# Substitutions in a minibinder against a RuvC-like resolvase

The target is a RuvC-like resolvase from unclassified Caudoviricetes, possibly a single domain of it, and the binder has 94 residues.

Target sequence: MNLCQCKCRYLLAIDPGLATGLSMIDLINPDDPVVLWSKELSVEEFWEVSEHYISRNDIHVVIERFIITPETGKLTEAPWSLELIGHVKFLCWKYARVVDLQAPSQKDFASNEKLRAVNFWHVGGEGHANDSLRHAMIWIVEHNRKWTRKLLV

Starting binder: SRLREAFRRALEEALESANPERSLARELNRAKNELDEAEERRARRNGGSAASRRRRSSNKADRAYIKLLRAKSDGDSEEARRALDEYVEELFRL

The two are predicted to dock like this:
């Protein structure tokens, strides 16, 4: 059942990179979002699964945008992040999915303490799945006032 | 232990709920988070390889969780019980 304005029951949050964080959140009750799973994927693994998820008609996508600065322009990994973001944007265009881009600095709000407080926590890995959960948290905060109060109280 | 048994019971209740996937995920997220936070405090005091062990156990737990969802979807009660047992064991290994 679609419970949001975009007919989306699910939120797919993506932290792109050589190790991509990917998280799926169930929004059937928008005041009580539940993480169904969180993963860290290699580039090949992400290529294999991304269209499967993005082609769904009940999913909203949020992904970290790449911000070009003098420092990021020097990063040897920058092309891979841009390529993955381009891939996601293409699929969202192809299937008419809504995609939101978030600046990397927005993750500062979604501290580890806040993630743990609402059980948006991935155990293990190198933190990429948790970074995707930060993007999910920011998106939900922007779209749900009641849930925001849980994080601040 | 009593904690393990209480957790197993919560998971069994989640499996019988109206939305098992969501209910299971909710209970799993809570338990994983609590166990990880407690272990992180211990690891900070002791140092060492706790993070590497946790990663391996988390991956095994994830695979058991997928088996559980698949068995539930297939209506295979025996495989569901085996997957649940495996999942609980892997979580408490973390």
């Amino acid at each position: 059942m679609n419970l949001c304005q975009c007919k989306c029951r699910y939120l797919l949050a993506i932290d792109p990179g050589l190790a991509t964080g990917l998280s799926m959140i169930d929004l059937i009750n928008p005041d009580d979002p539940v993480v169904l799973w969180s993963k860290e994927l290699s580039v090949e693994e992400f290529w294999e699964v991304s269209e499967h998820y993005i082609s769904r008609n009940d999913i909203h996508v949020v992904i970290e945008r790449f911000i070009i600065t003098p420092e990021t322009g020097k990063l040897t990994e920058a092309p891979w992040s841009l390529e993955l973001i381009g891939h996601v944007k293409f699929l969202c265009w192809k299937y008419a999915r809504v995609v939101d881009l978030q600046a990397p600095s927005q993750k500062d709000f979604a501290s580890n303490e806040k993630l743990r407080a609402v059980n948006f926590w991935h155990v293990g890995g190198e933190g990429h799945a948790n970074d995707s959960l930060r993007h999910a948290m920011i998106w939900i905060v922007e779209h749900n006032r009641k849930w925001t109060r849980k994080l601040l109280v | 232990s009593r904690l393990r048994e209480a957790f197993r019971r919560a998971l069994e209740e989640a499996l019988e709920s109206a939305n098992p996937e969501r209910s299971l995920a909710r209970e799993l997220n809570r338990a994983k988070n609590e166990l990880d936070e407690a272990e992180e405090r211990r690891a900070r005091r002791n140092g060492g390889s706790a993070a590497s062990r946790r990663r391996r156990s988390s991956n095994k737990a994830d695979r058991a969780y997928i088996k559980l969802l698949r068995a539930k979807s297939d209506g295979d009660s025996e495989e569901a019980r085996r997957a649940l047992d495996e999942y609980v064991e892997e979580l408490f290994r973390l």

The binder's second helix lies across two target patches. Binder Glu21, Arg22, Ala25, Arg26 and Asn29 meet a strand-and-loop surface formed by target Asp26, Ile28, Asp32, Val34, Val35 and Leu36. Farther along, binder Asn33, Asp36, Glu37 and Glu40 gather around target Arg116, a helix residue, with Asn119, Trp121 and Val123 in the adjoining loop.

All structures and changes in binding come from computation, not experiment. Each round modifies the template, the best design up to that point, and is compared with it.

## Round 1: R22Y/R54M

R22Y/R54M is predicted to improve binding and becomes the template. Binder Tyr22 replaces arginine's salt bridge to target Asp32 with a hydrogen bond, while keeping the bond to that residue's backbone. Its ring preserves the packing against target Asp26, Ile28 and Val34 and also reaches target Asn29. In the third helix, binder Met54 finds a hydrophobic partner in target Val123, where Arg54 had no lasting contact. Either gain could explain the result, which comes despite binder Glu21 now lying near the similarly charged target Asp26.

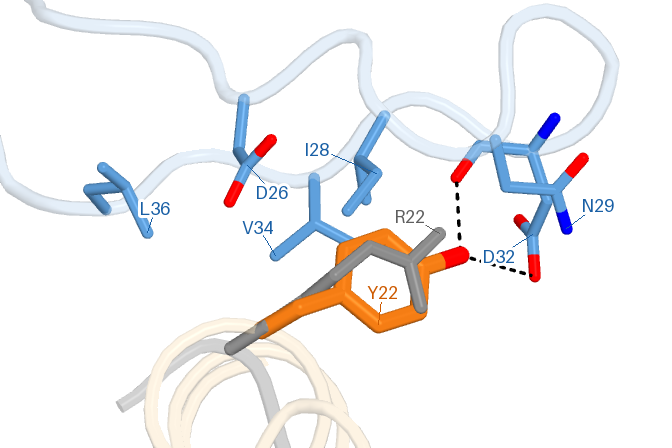
R22Y, with the old side chain gray, the new one orange, and target Asp26, Ile28, Asn29, Asp32, Val34 and Leu36 blue. In every panel, a dashed line is a polar contact in that particular model; the text goes by what most predictions agree on, which may be fewer bonds.

## Round 2: E21R/N29M

E21R/N29M is expected to hurt greatly and is discarded. In the template, binder Glu21 rests against target Leu36, and binder Asn29 hydrogen-bonds to the backbone of target Val35. The variant cannot be placed reliably on the target. Methionine's side chain cannot replace the amide's bond, which may outweigh any relief of repulsion at position 21, although the two effects are not separated.

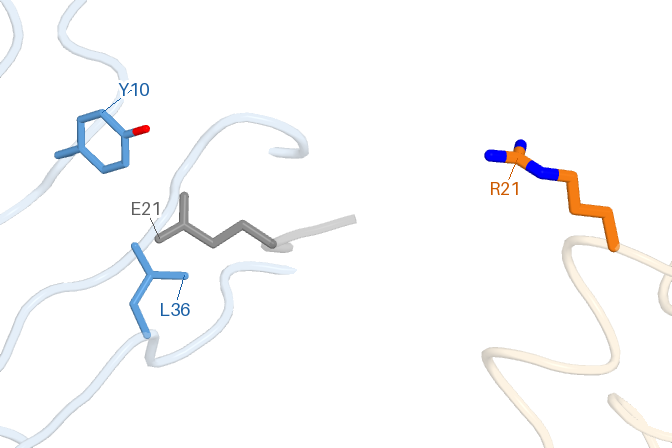
E21R overlaid on the template's pose, with target Tyr10 and Leu36.

## Round 3: L28R

L28R is predicted to improve binding greatly and is carried forward. Binder Leu28, in the second helix, has no stable contact, whereas Arg28 hydrogen-bonds to the backbone of target Val35 and Leu36. Its long side chain and multiple donors probably secure the helix to this strand. The close approach of binder Glu21 to target Asp26 also disappears.

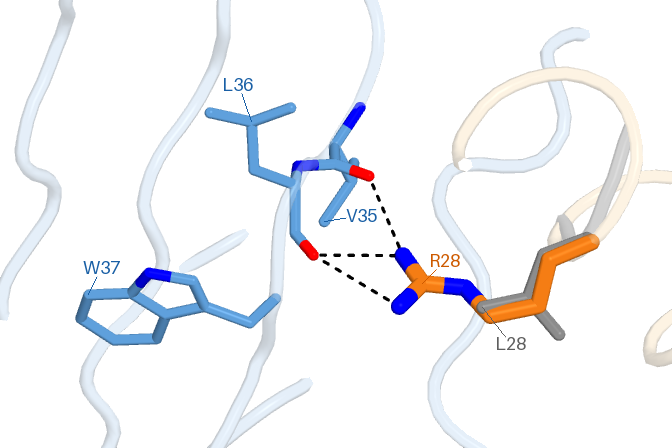
L28R beside target Val35, Leu36 and Trp37.

## Round 4: N19D/R55A

N19D/R55A is predicted to be harmful, so the template stands. Binder Asn19, in a loop, lies against target Ile28. Asp19 instead forms a salt bridge with target Arg9 but sits near the acidic target Asp26, and the binder shifts. Binder Ala55 loses arginine's faint contact with target Gly124 and Gly125. Repulsion and displacement may cost more than the new bridge provides.

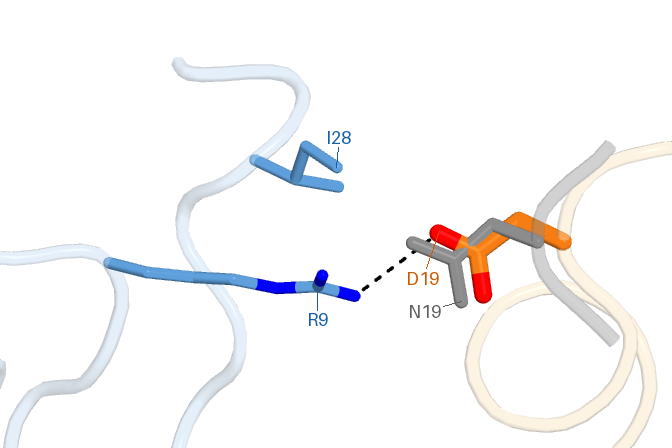
N19D with target Arg9 and Ile28.

## Round 5: E37R/M54G

The pair E37R/M54G is predicted to impair binding severely and is dropped. Binder Arg37 loses glutamate's packing and salt bridge with target Arg116, and Gly54 gives up a slight contact with target Val123. The binder moves, breaking its Arg28 backbone bonds and the contact between its Glu21 and target Leu36. Glycine may also destabilize the third helix, but neither substitution can be blamed alone.

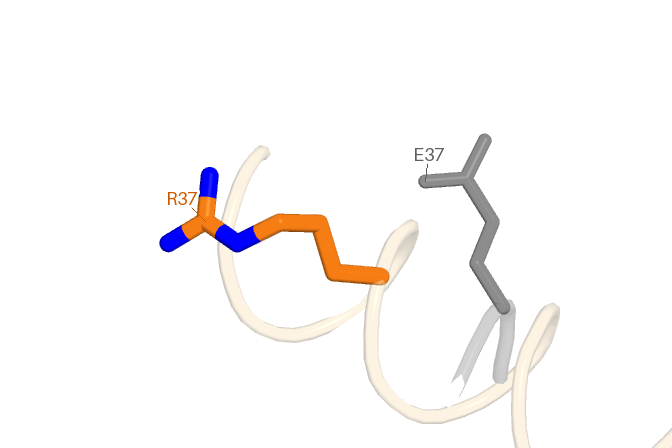
E37R with the earlier binder overlaid on the new pose, and no target residue near enough to draw.

## Round 6: R28Q/N29S

R28Q/N29S is expected to hurt badly and is not retained. It replaces both binder side chains that bond to the backbone of target Val35, and no dependable binding arrangement emerges. Glutamine and serine can form hydrogen bonds, but each is shorter than the residue it replaces and may fail to reach the strand.

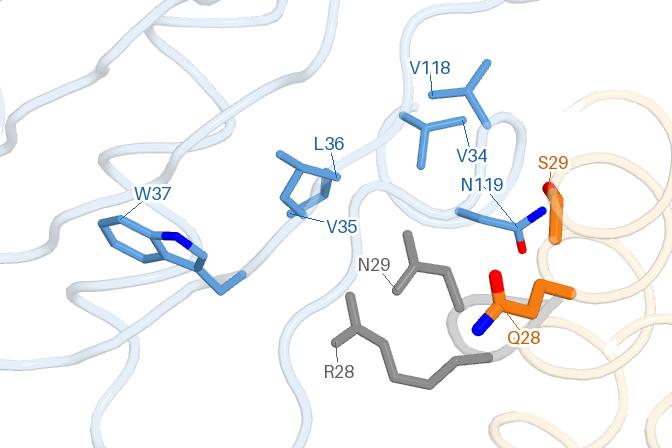
R28Q/N29S overlaid on the template's pose, with target Val34, Val35, Leu36, Trp37, Val118 and Asn119.

## Round 7: R28Y/R30Q

R28Y/R30Q is predicted to be very harmful, leaving the template unchanged. The variant's position on the target is uncertain. Binder Arg30 only grazes target Asn119 in the template, so the likelier cause is the loss of binder Arg28, whose backbone bonds a rigid tyrosine would struggle to reproduce.

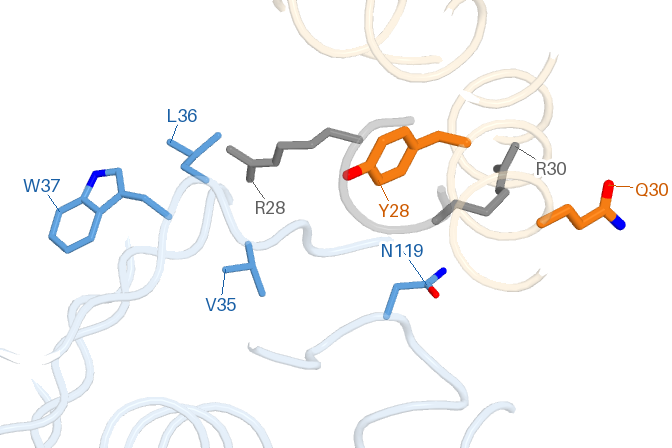
R28Y/R30Q superimposed on the template's pose, with target Val35, Leu36, Trp37 and Asn119.

## Round 8: D36W/R55S

D36W/R55S is predicted to be harmless but brings no gain and is not kept. Binder Asp36 forms a salt bridge with target Arg116, hydrogen-bonds to Trp121 and touches Val123, whereas Trp36 packs against all three. Target Arg116 also loses its contacts with binder Glu37 and a hydrogen bond from binder Asn33, and binder Ser55 makes no lasting contact. The broad indole surface may compensate for the lost polar interactions.

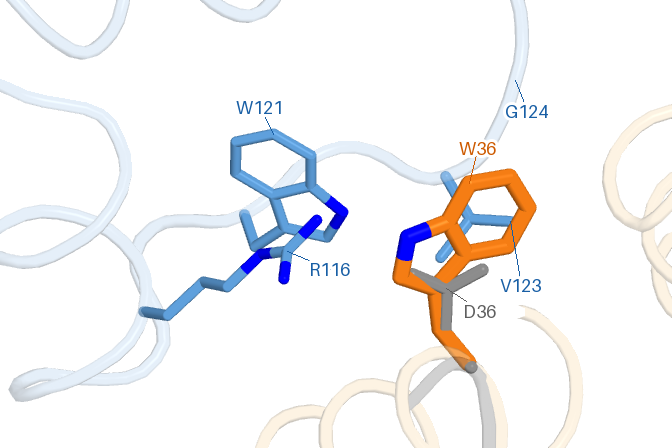
D36W with target Arg116, Trp121, Val123 and Gly124.

## Round 9: A25Y/R26E

Together, A25Y/R26E are predicted to impair binding greatly, and neither is retained. In the template, binder Ala25 sits against target Leu36, while binder Arg26 pairs with target Asp32 and lies on Val34. The variant yields no trustworthy complex. Tyrosine may be too large for alanine's space, and glutamate would face a like charge; either could account for the loss.

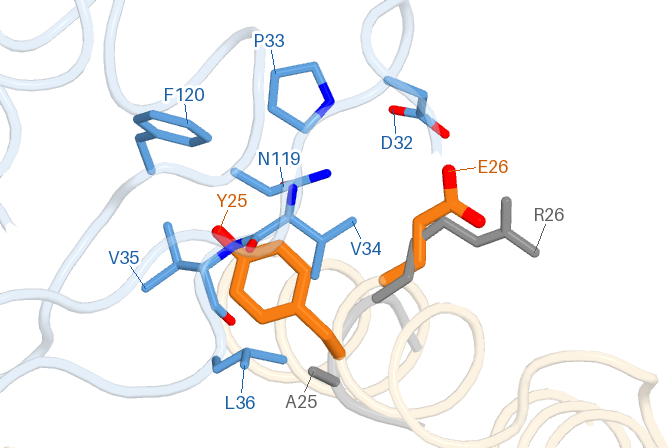
A25Y/R26E overlaid on the template's pose, with target residues including Asp32, Val34 and Leu36.

## Round 10: R28K

R28K is expected to hurt severely, so arginine stays. With this substitution alone, the binder no longer has a well-defined placement. Lysine preserves the positive charge, which suggests that bonding to the backbone of target Val35 and Leu36 depends on the reach and geometry of arginine's guanidinium group.

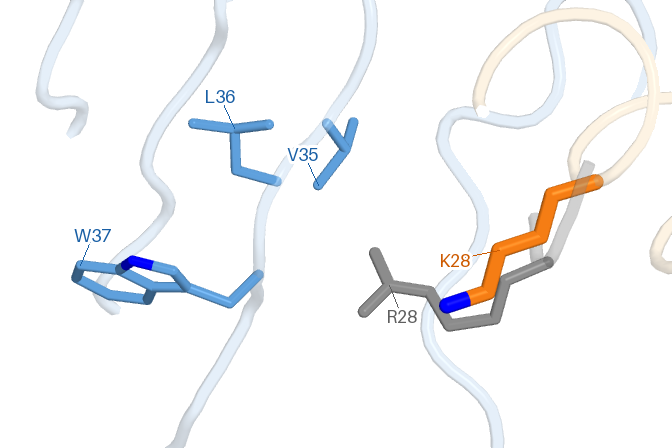
R28K superimposed on the template's pose, with target Val35, Leu36 and Trp37.

## Round 11: R28I/N33K

R28I/N33K is predicted to be highly harmful and is set aside. No reliable complex is obtained. Binder Ile28 has no side-chain donor for the target strand. Binder Lys33 replaces an asparagine that hydrogen-bonds to target Arg116 and Asn119, and would bring a positive charge close to that arginine. Both patches may therefore be disrupted.

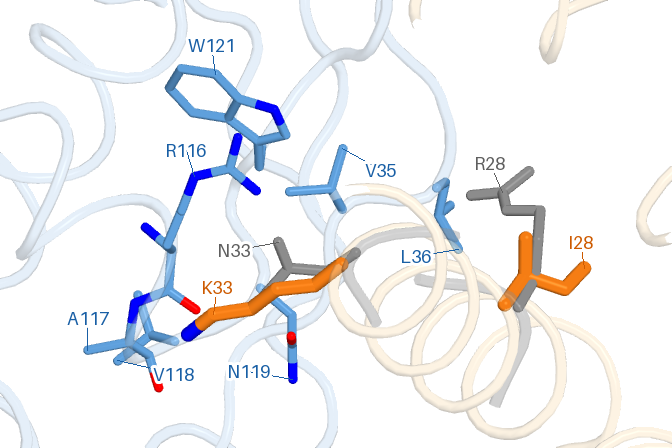
R28I/N33K overlaid on the template's pose, with target residues including Val35, Leu36, Arg116 and Asn119.

## Round 12: E37K

E37K is expected neither to help nor to hurt, and the template keeps glutamate. Binder Lys37 loses the salt bridge to target Arg116 but still lies against it. That bridge thus appears dispensable, and charge reversal alone is unlikely to explain round 5.

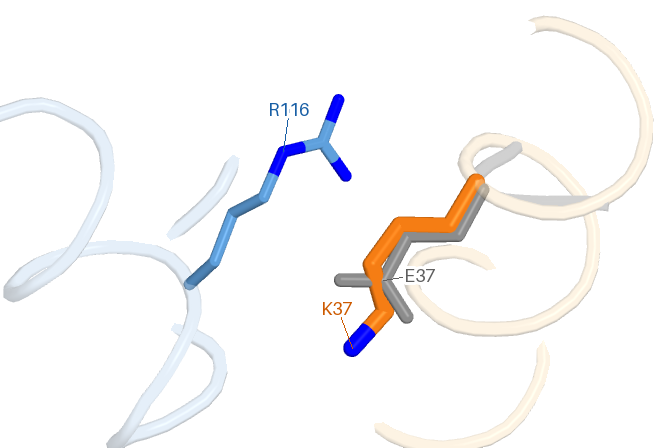
E37K beside target Arg116.

## Round 13: E27V/G48I

E27V/G48I is expected to help, and both substitutions enter the template. Binder position 27 is in the second helix and position 48 is in a loop. Neither has a stable target contact before or after, so the contacts do not explain the gain. An effect on the binder's own conformation is possible.

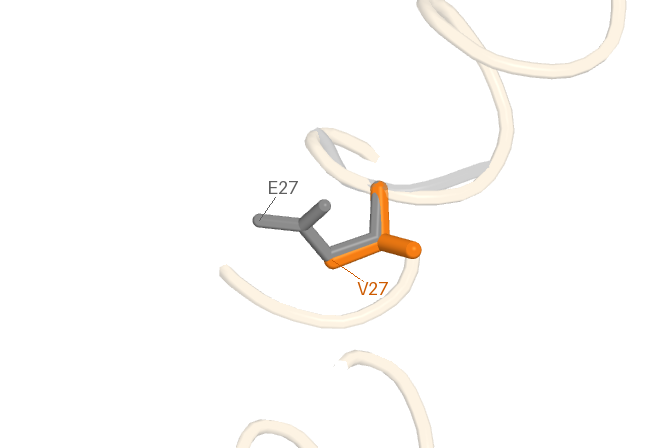
E27V, with no target residue near enough to draw.

## Round 14: Y22Q/N29D

Y22Q/N29D is predicted to impair binding sharply and is rejected. The variant cannot be positioned with confidence. Binder Gln22 lacks the ring that covers target Asp26, Ile28, Asn29 and Val34. Binder Asp29 keeps asparagine's shape but lacks its amide donor, which may be needed at the backbone of target Val35. Their separate contributions are unknown.

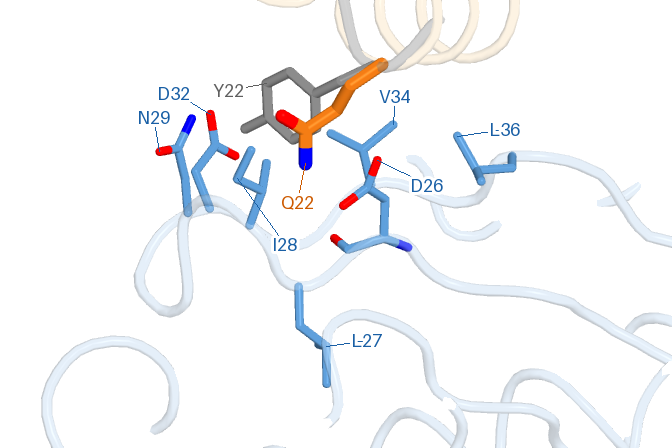
Y22Q overlaid on the template's pose, with target residues including Asp26, Ile28, Asn29, Asp32 and Val34.

## Round 15: N19E/N29L

N19E/N29L is expected to hurt greatly and is not adopted. Its binding arrangement is unresolved. Binder Asn19 only brushes target Arg9 and Ile28, while binder Asn29 makes a bond to the target Val35 backbone that leucine's side chain cannot supply. Losing this bond is a plausible cause, though an acidic residue at binder position 19 may contribute, as in round 4.

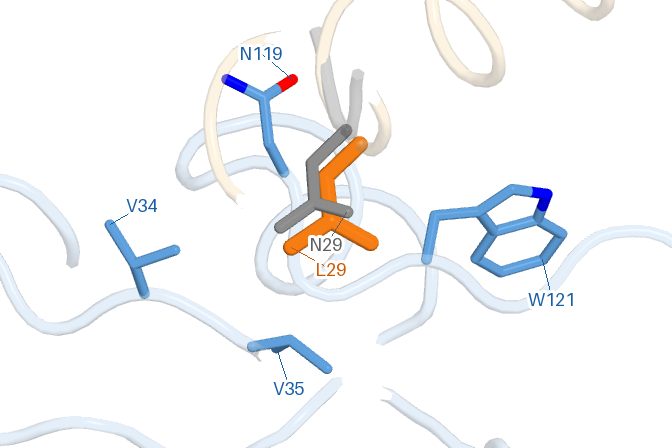
N29L superimposed on the template's pose, with target Val34, Val35, Asn119 and Trp121.

## Round 16: R30K

R30K is predicted to be harmless, with no advantage, and is not carried forward. Binder Lys30 packs against target Asn119, which Arg30 only skims. The charge is conserved, and the closer contact appears to matter little.

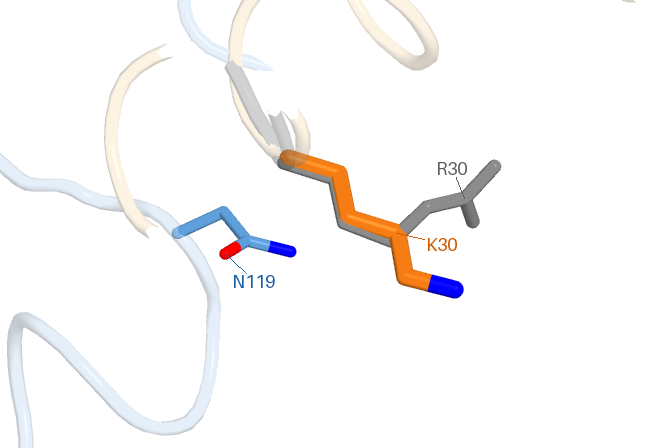
R30K beside target Asn119.

## Final design

The best design carries R22Y/E27V/L28R/G48I/R54M. It is predicted to bind far better than the starting binder, with a confidently modelled interface.

Final binder: SRLREAFRRALEEALESANPEYSLARVRNRAKNELDEAEERRARRNGISAASRMRRSSNKADRAYIKLLRAKSDGDSEEARRALDEYVEELFRL

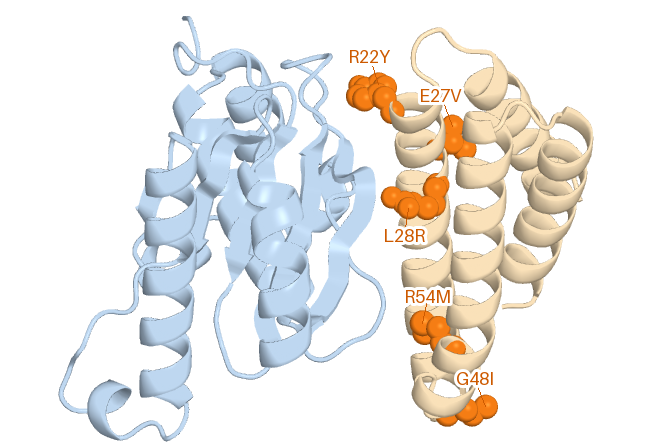
The final complex, with the target pale blue, the binder pale orange and side chains that differ from the start as orange spheres.

## What the target wants from a binder

The predictions favor a helix that hydrogen-bonds to the target backbone at Val35 and Leu36. Binder Arg28 has the clearest support, since introducing it alone gives a large predicted gain and even lysine cannot replace it. Binder Asn29 also appears important, although it is only ever replaced alongside another residue.

Nearby, the modelled interface favors an aromatic hydrogen-bonding residue at binder position 22, a small one at 25 against target Leu36, and arginine at 26 opposite target Asp32. These preferences rest on paired substitutions. At the other patch, binder Asn33, Asp36, Glu37 and Glu40 engage target Arg116. There is more latitude here, with lysine tolerated at binder position 30 or 37, and tryptophan at 36 when paired with R55S.

The predictions argue against replacing binder Arg28 or Asn29. Less conclusively, they disfavor acidic residues at binder positions 19 and 26, bulk at 25, lysine at 33, and arginine at 37 combined with glycine at 54.